# Shaping a nanobody against Apilactobacillus dUTPase

Target, dUTPase from Apilactobacillus: MFNFEEMLKKSVADFRLSEQKSNFAVNKNNRLQKAYINLDISLSRLAKDSKRFSILSNSNMNIDITNYKNTMIKDFTESMNLFFLVANLKNWNHLIIISDDEQNKLFKNKADKEFSNVYLVIKKMMINSFFNHSEKDFTYAWKIFNKFGIVDMNLSIDDISKEFFNKN

Starting nanobody, numbered sequentially along the chain: EVQLVESGGGLVQPGGSLTLSCAASGFIFSLSIMAWYRQAPGKKRELVAAILRYDFKLYMDSVKGRFTISRDNAKNSVYLQMNSLRAEDTAVYYCARGKDLTVDVASWGQGTLVTVSS

The predicted pose of the binder on its target:
């Protein structure tokens, strides 16, 4: 299971260090909007690098598994950090914490019939959380994002955790 | 009980082709990640190819463009089509069932020997 408490603690510490070394706090409203835009960019990068949404008819591409795995883990981890940043800026840090029991239920869910709809729902709920200030939509986006990576994309919790904590 | 039975190994000349088959039973085949691993003498067992949910296919760098993984959910079978074989492809090939992209192996087959030699 993910240790979201320790992940969030590290993310908050890294954010505070970056704020001390830069003019990051010059405009708080722009900070939140920029955080959401960067989260949107990171989710789009994850989708693009997944190679699963190509419009071109090349469904049998010979994709190298090592490069693919490393790219997916990196892109997923970047999106996690941006979810943490948004949560921190909104004072929604409590929404990030999913209990081990709830993670077990979430990750035992059957893979969705329509993989593309899962991705679009993540984007929809994430964007709604910005415009509607919706804790429920943010929580839903966060939970489905984790399910998408672990269940639908077959990413390893251990690989993601190692990347997250070994990132300098 | 999970069972994986490989077949189709043999001796083949460089540049030749071979098709490996793996018959599976004891689990919901269509929901599983299926993979081919190989182990050459004195080497660690390495992941060769995987077929993920939604028939998404991944290959190790040295075999992409030459090998094709596929599966038939109706026959509970996974296949590895190996073309343009090289001496370095000589190994025991194992069918495996996994749960994630790292392919943490839940079950292994007995293996089938592929020898690429003149």
């Amino acid at each position: 299971m993910f240790n979201f408490e320790e992940m969030l603690k590290k993310s908050v510490a890294d954010f505070r260090l970056s704020e001390q070394k830069s003019n990051f706090a010059v405009n708080k409203n722009n900070r939140l909007q920029k955080a959401y835009i960067n989260l949107d960019i990171s989710l789009s990068r994850l989708a693009k690098d997944s190679k699963r949404f190509s419009i071109l008819s090349n469904s049998n591409m010979n994709i190298d598994i090592t490069n693919y795995k490393n790219t997916m883990i990196k892109d997923f981890t970047e999106s996690m950090n941006l979810f943490f940043l948004v949560a921190n800026l909104k004072n929604w840090n409590h929404l990030i914490i999913i209990s081990d029991d709830e993670q077990n239920k979430l990750f035992k869910n059957k893979a969705d019939k329509e993989f593309s709809n899962v991705y679009l729902v993540i984007k929809k709920m994430m964007i709604n959380s910005f415009f509607n200030h919706s804790e429920k939509d943010f929580t839903y986006a966060w939970k489905i994002f984790n399910k998408f990576g672990i269940v639908d994309m077959n990413l390893s919790i251990d690989d993601i955790s190692k990347e997250f904590f070994n990132k300098n | 009980e999970v069972q994986l039975v490989e077949s189709g190994g043999g001796l083949v000349q460089p540049g030749g082709s071979l098709t490996l088959s793996c018959a599976a039973s004891g689990f919901i085949f269509s929901l599983s990640i299926m993979a081919w691993y190989r182990q050459a003498p004195g080497k660690k067992r390495e992941l060769v190819a995987a077929i993920l949910r939604y028939d998404f296919k991944l290959y190790m760098d040295s075999v992409k463009g030459r090998f094709t993984i596929s599966r038939d959910n109706a026959k509970n079978s996974v296949y590895l089509q190996m073309n343009s074989l090289r001496a370095e492809d000589t190994a025991v090939y194992y069918c495996a069932r996994g749960k994630d992209l790292t392919v943490d192996v839940a079950s292994w087959g007995q293996g089938t020997l592929v020898t690429v030699s003149s």

Every structure and outcome here is computed, and none has been checked by experiment.

## CDR1 and CDR2

Round 1. What happens with Leu31Gln + Arg53Thr, which makes a CDR1 residue polar and a CDR2 residue short and neutral?

Prediction: The pair gives a better predicted binder and becomes the incumbent, the design on which further mutations are made. Arg53 donates a hydrogen bond to the backbone of target Val151. Thr53 instead bonds to the backbone of target Asp152 and rests against target Asn154, hydrogen-bonding to it through both side chain and backbone. Gln31 settles against target Lys110, which leucine only grazes. Either mutation could account for the gain.

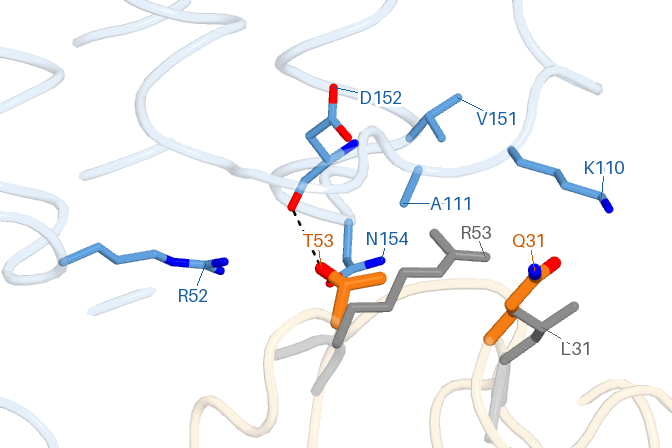
Arg53Thr and Leu31Gln, with old side chains in gray, new ones in orange, and target residues including Lys110, Val151, Asp152 and Asn154 in blue. Only one of the repeated predictions is pictured each time, with dashes for its possible hydrogen bonds; the text follows the consensus of the predictions, so the two can differ.

Round 2. How does the nanobody respond to Lys57Pro + Gly98Val, in CDR2 and CDR3 respectively?

Prediction: It is a better predicted binder, and both mutations carry forward. Position 57 only skims the target before and after, and position 98 has no lasting contact, although binder Leu101 now reaches target Ile65. Adding proline and removing glycine both restrict the backbone, so the loops may be steadier, but direct contacts explain little.

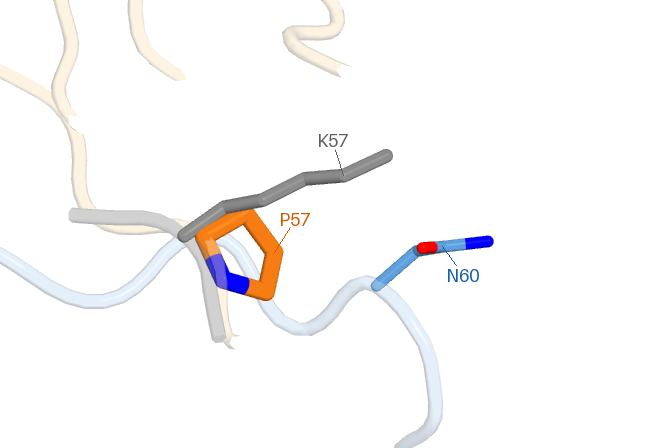
Lys57Pro, shown with target Asn60.

Round 3. What does Phe56Leu do, trading an aromatic ring in CDR2 for a smaller, branched side chain?

Prediction: This is a poorer predicted binder, so Phe56 stays. The ring lies against target Lys51, Arg52, Ile63 and Tyr68, and leucine keeps all but Lys51. Binder Leu52 and Thr53 pick up contacts, while Leu101 loses target Ile65. The larger ring may cover this patch more fully, at least in this version of the nanobody.

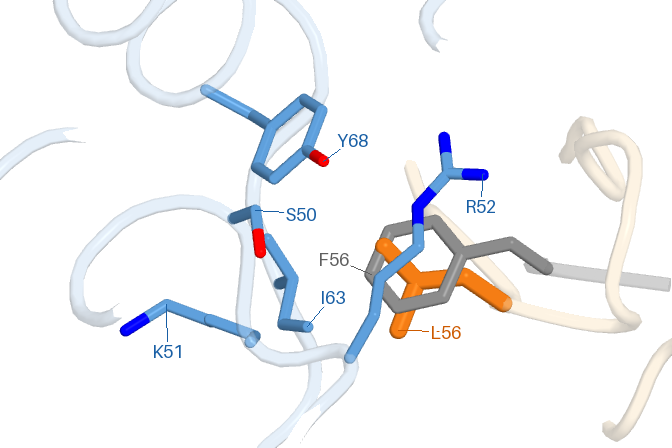
Phe56Leu among target Lys51, Arg52, Ile63 and Tyr68.

## Around target Asn154 and Ser156

Round 4. What comes of Thr102Ser, which removes a methyl group in CDR3?

Prediction: Serine makes a better predicted binder and joins the incumbent. Both side chains merely brush target Lys69, Ser156 and Asp159, so their own contacts do not explain the result. Elsewhere, binder Leu101 gains packing with target Leu155, and Thr53 with target Asn154. Losing the branch may let the loop settle differently.

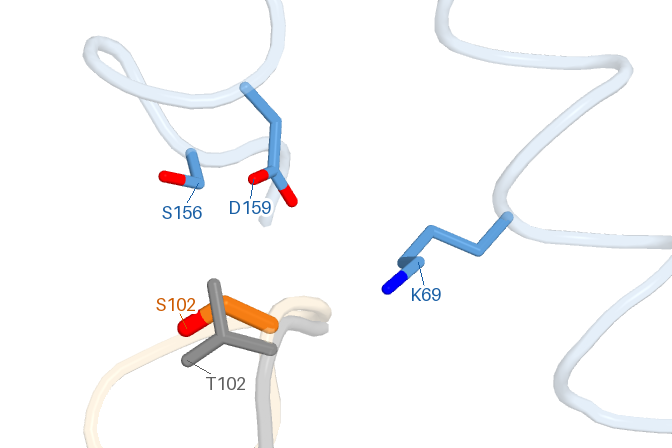
Thr102Ser with target Lys69, Ser156 and Asp159.

Round 5. And Ile33Val, which trims a CDR1 side chain by one carbon?

Prediction: The result is a better predicted binder, and Val33 is kept. Both residues lean on target Asn154. Nearby, binder Gln31 gains contact with target Ala111, while Leu101 gives up target Leu155. Valine seems to do the same job with less bulk, perhaps letting CDR1 sit closer.

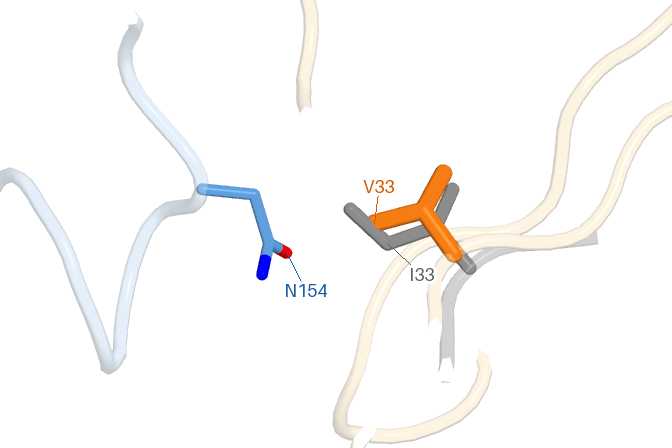
Ile33Val beside target Asn154.

Round 6. How does Asp100Glu fare, keeping the charge of this CDR3 residue and extending its reach?

Prediction: It is a far poorer predicted binder and is dropped. Aspartate rests on target Ser156, and glutamate keeps that contact and adds a hydrogen bond. However, binder Gln31 loses its packing and hydrogen bond with target Ala111, and framework Met60 loses target Ile65. The longer side chain may shift the whole nanobody, so that one local bond costs contacts elsewhere.

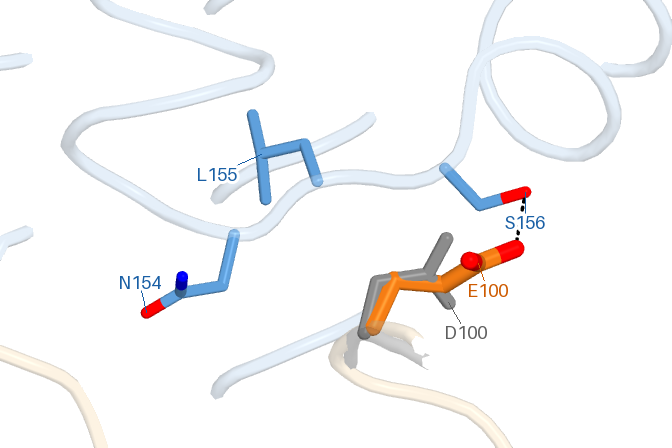
Asp100Glu with target Asn154, Leu155 and Ser156.

Round 7. What follows when Leu52Glu puts a negative charge at a hydrophobic position in CDR2?

Prediction: A far poorer predicted binder results, and the incumbent stands. Like leucine, glutamate touches target Asn154, and it adds salt bridges to target Arg52 and Lys69. But binder Thr53 loses its packing and backbone hydrogen bond with that asparagine, and Tyr54 loses target Ala111. The salt bridges probably cannot repay the cost of disturbing these neighbors and stripping water from a carboxylate.

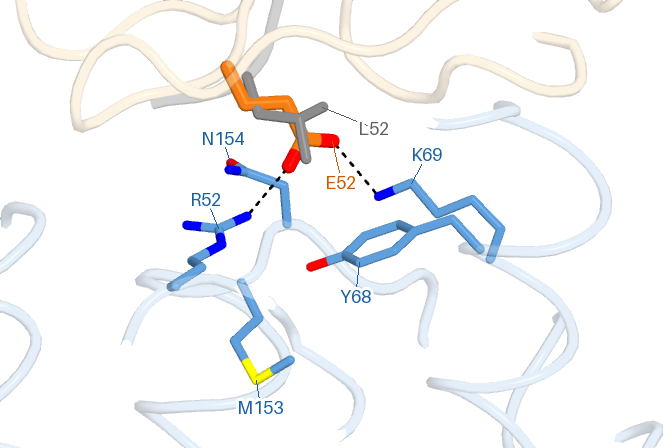
Leu52Glu with target Arg52, Tyr68, Lys69 and Asn154.

## The surface around target Ile63, Ile65 and Tyr68

Round 8. What if Phe56Asp replaces the CDR2 ring with a short acid?

Prediction: The variant is a far poorer predicted binder and is set aside. No reliable bound arrangement emerges, so there are no new contacts to read. Phenylalanine covers target Ile63 and Tyr68 as well as Lys51 and Arg52, and the likely lesson is that this patch needs nonpolar cover despite its positive charges.

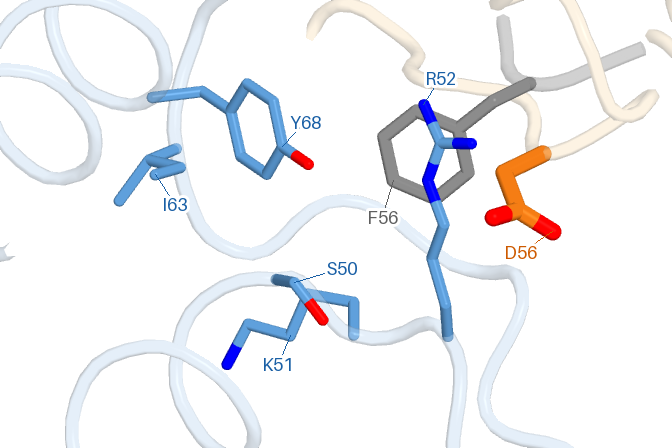
Phe56Asp, shown with target Lys51, Arg52, Ile63 and Tyr68.

Round 9. What about Phe56Thr + Ser102His, a small polar residue in CDR2 together with a larger one in CDR3?

Prediction: Together they make a far poorer predicted binder, and neither is kept. The nanobody again cannot be placed with any certainty. Loss of the well-packed Phe56 is a plausible cause, but histidine at the lightly engaged position 102 could also contribute.

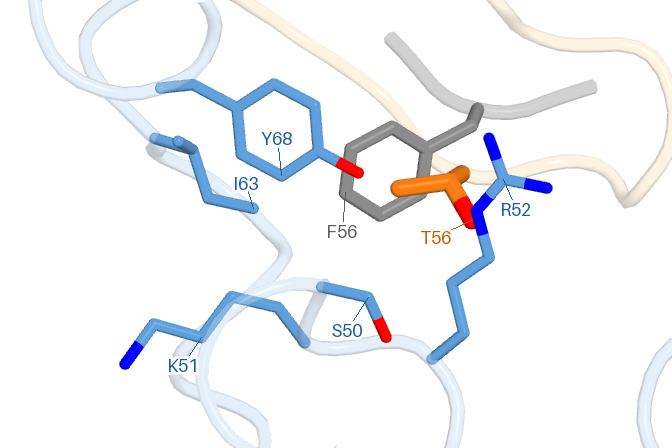
Phe56Thr, shown with target Lys51, Arg52, Ile63 and Tyr68.

Round 10. How does Phe56Leu behave now that the incumbent carries Val33 and Ser102?

Prediction: This time it is a comparable predicted binder, and the incumbent keeps Phe56. Leucine again loses target Lys51 while holding Arg52, Ile63 and Tyr68. Binder Leu52 and the backbone of Thr53 both gain contact with target Arg52, which may compensate. The cost of a smaller hydrophobic residue here appears to depend on the surrounding sequence.

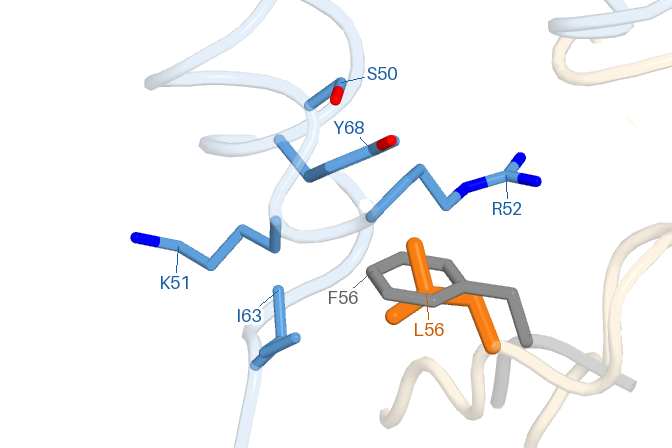
Phe56Leu with target Ser50, Lys51, Arg52, Ile63 and Tyr68.

Round 11. What does Val103Phe do by adding a ring to CDR3?

Prediction: The predicted binder is about as good as the incumbent, which remains. Phenylalanine presses on target Ile65, which valine hardly reaches. Meanwhile binder Leu101 loses its packing with target Ile65 and Lys69, though it gains a backbone hydrogen bond to the lysine. This looks like an exchange of contacts with no net benefit.

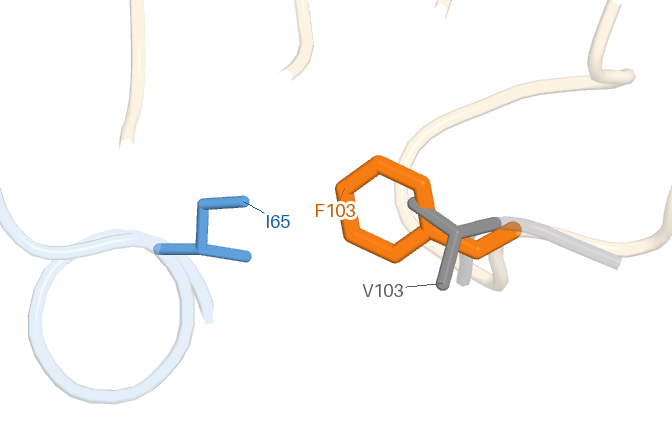
Val103Phe beside target Ile65.

## CDR1 and CDR3

Round 12. How does Gln31Glu + Val103Phe perform, pairing that ring with an acid in CDR1?

Prediction: It is a similar predicted binder and is not adopted. Glu31 stays against target Lys110 but lacks glutamine's packing and backbone hydrogen bond with target Ala111. Phe103 again takes over from binder Leu101 at target Ile65.

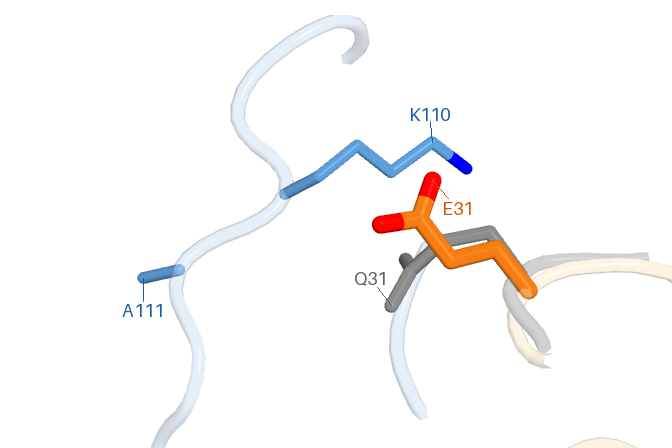
Gln31Glu with target Lys110 and Ala111.

Round 13. And what does Gln31Glu do alone?

Prediction: Alone, it gives neither a clearly better nor a clearly poorer predicted binder, so Gln31 stays. Contact with target Lys110 persists, while both position 31 and binder Tyr54 let go of target Ala111. Attraction to the lysine might offset the loss, although no salt bridge appears, or the alanine contacts may simply matter little.

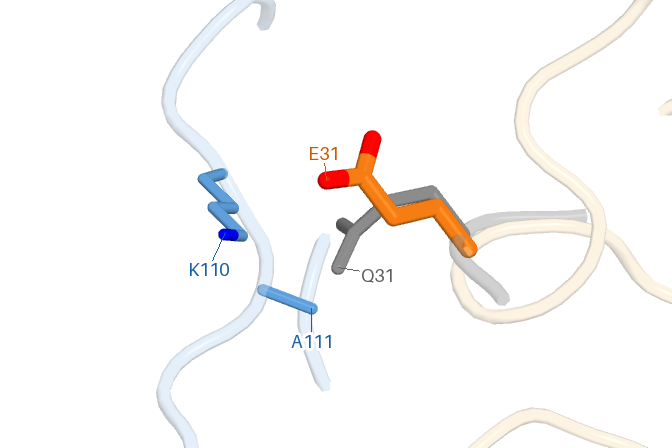
Gln31Glu, drawn alongside target Lys110 and Ala111.

Round 14. What happens with Asp100Gln, a longer and uncharged side chain in CDR3?

Prediction: Glutamine yields a poorer predicted binder, and Asp100 is retained. It spreads across target Asn154, Leu155 and Ser156, where aspartate meets only the serine, so the contacts alone do not explain the decline. Since both glutamate and glutamine do worse, a reasonable inference is that this position prefers a short side chain.

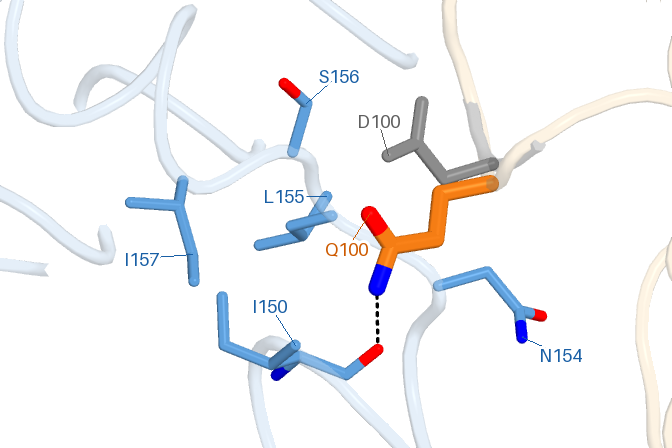
Asp100Gln with target Asn154, Leu155 and Ser156.

## CDR2 and its neighbors

Round 15. What is the effect of Tyr54Lys + Phe56Leu, which replaces two aromatic residues in CDR2?

Prediction: The design is a roughly equivalent predicted binder, and the incumbent holds. Tyr54 lies against target Ala111, Asp112, Phe115 and Asp152, hydrogen-bonding to Asp152 and the backbone of Asp112. Lysine keeps target Phe115 and turns to target Lys113, packing there and bonding to its backbone. Leu56 holds only target Ile63 and Tyr68, but binder Leu52 gains target Arg52 and Tyr68. The loop seems able to redistribute its contacts.

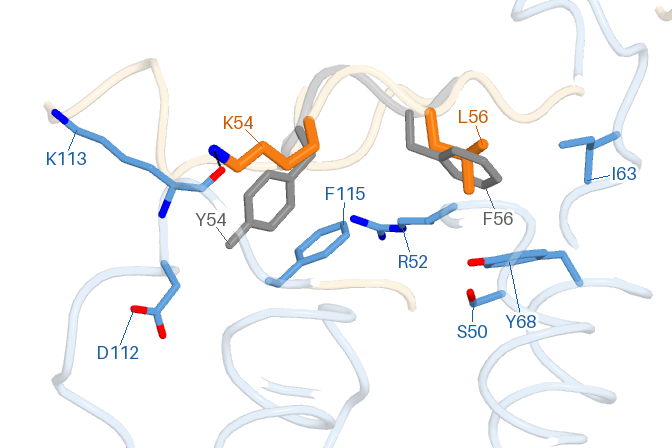
Tyr54Lys and Phe56Leu with target Ile63, Tyr68, Asp112, Lys113 and Phe115.

Round 16. Where does Ile28Thr + Phe56Leu lead, combining the CDR2 leucine with a polar residue in CDR1?

Prediction: It leads to a predicted binder on a par with the incumbent, and neither mutation carries forward. Position 28 makes no persistent contact as either residue. Leu56 once more keeps target Arg52, Ile63 and Tyr68 without Lys51, consistent with round 10.

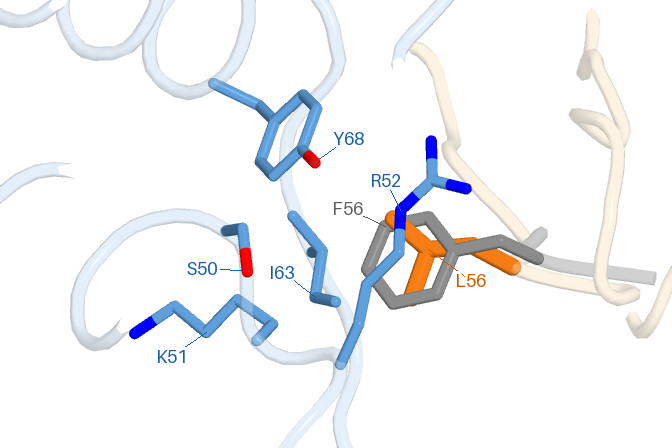
Phe56Leu alongside target Lys51, Arg52, Ile63 and Tyr68.

Round 17. What does Ala50Val + Thr53Asn do by enlarging two CDR2 side chains?

Prediction: As a predicted binder it is about level with the incumbent, which stays. Val50 reaches target Ile65, which alanine only grazes. Asn53 keeps a hydrogen bond to target Asn154 but loses threonine's other contacts. Binder Tyr54 gives up target Phe115 and its bonds to Asp112 and Asp152, finding new contacts at target Ala111 and Lys113. Gains and losses may cancel, though the two mutations cannot be judged separately.

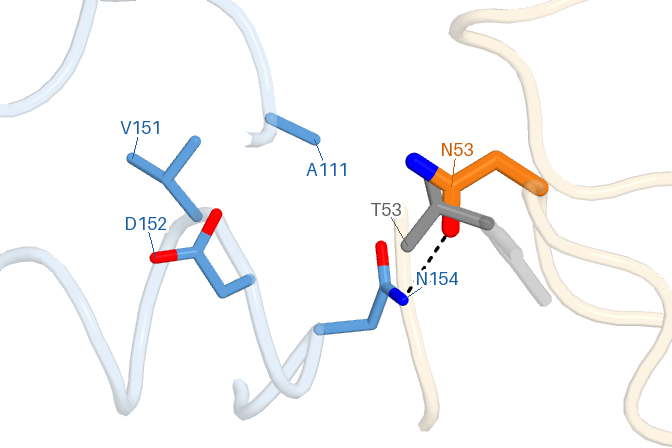
Thr53Asn with target Ala111, Val151, Asp152 and Asn154.

## The whole interface

The best design is the incumbent from round 5, carrying Leu31Gln + Ile33Val + Arg53Thr + Lys57Pro + Gly98Val + Thr102Ser. It is a far better predicted binder than the starting nanobody, and its interface is modelled with confidence.

Final sequence: EVQLVESGGGLVQPGGSLTLSCAASGFIFSQSVMAWYRQAPGKKRELVAAILTYDFPLYMDSVKGRFTISRDNAKNSVYLQMNSLRAEDTAVYYCARVKDLSVDVASWGQGTLVTVSS

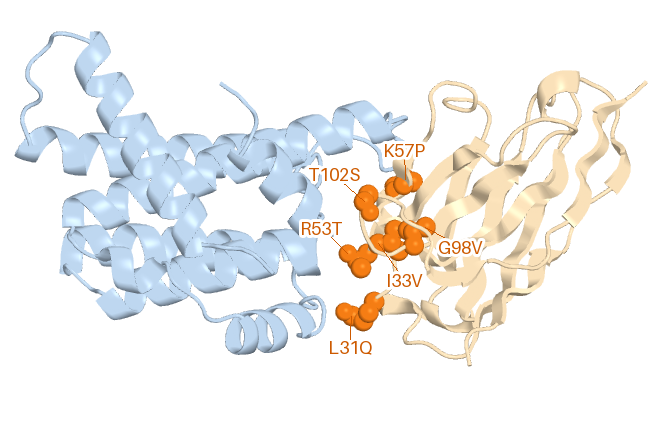
The final complex, with the target in pale blue, the nanobody in pale orange, and side chains that differ from the start as orange spheres.

What does this target want from a binder? The predictions favor nonpolar cover over target Ile63, Ile65 and Tyr68, supplied by binder Phe56, Leu58 and Leu101 with framework Leu47 and Met60. Position 56 is best served by a sizeable hydrophobic residue: phenylalanine is the safer choice, and leucine is tolerated in some backgrounds. Backbone hydrogen bonds accompany this packing, from binder Tyr59 to target Ile63 and Ile65, and from binder Leu101 to target Asn154.

Around target Asp152, Asn154 and Ser156, the predictions favor mostly compact side chains on the binder: valine at 33, a small hydrogen-bonding residue such as threonine at 53, aspartate at 100 and serine at 102, along with nonpolar leucine at 52. Pro57 and Val98 are favored as a pair despite little direct contact. Binder positions 31, 54 and 103 appear more forgiving.

The predictions argue against a small polar or acidic residue at binder position 56, an acid at 52 and a longer side chain at 100. They favor preserving the fit of the whole interface over adding a salt bridge or hydrogen bond that unsettles it.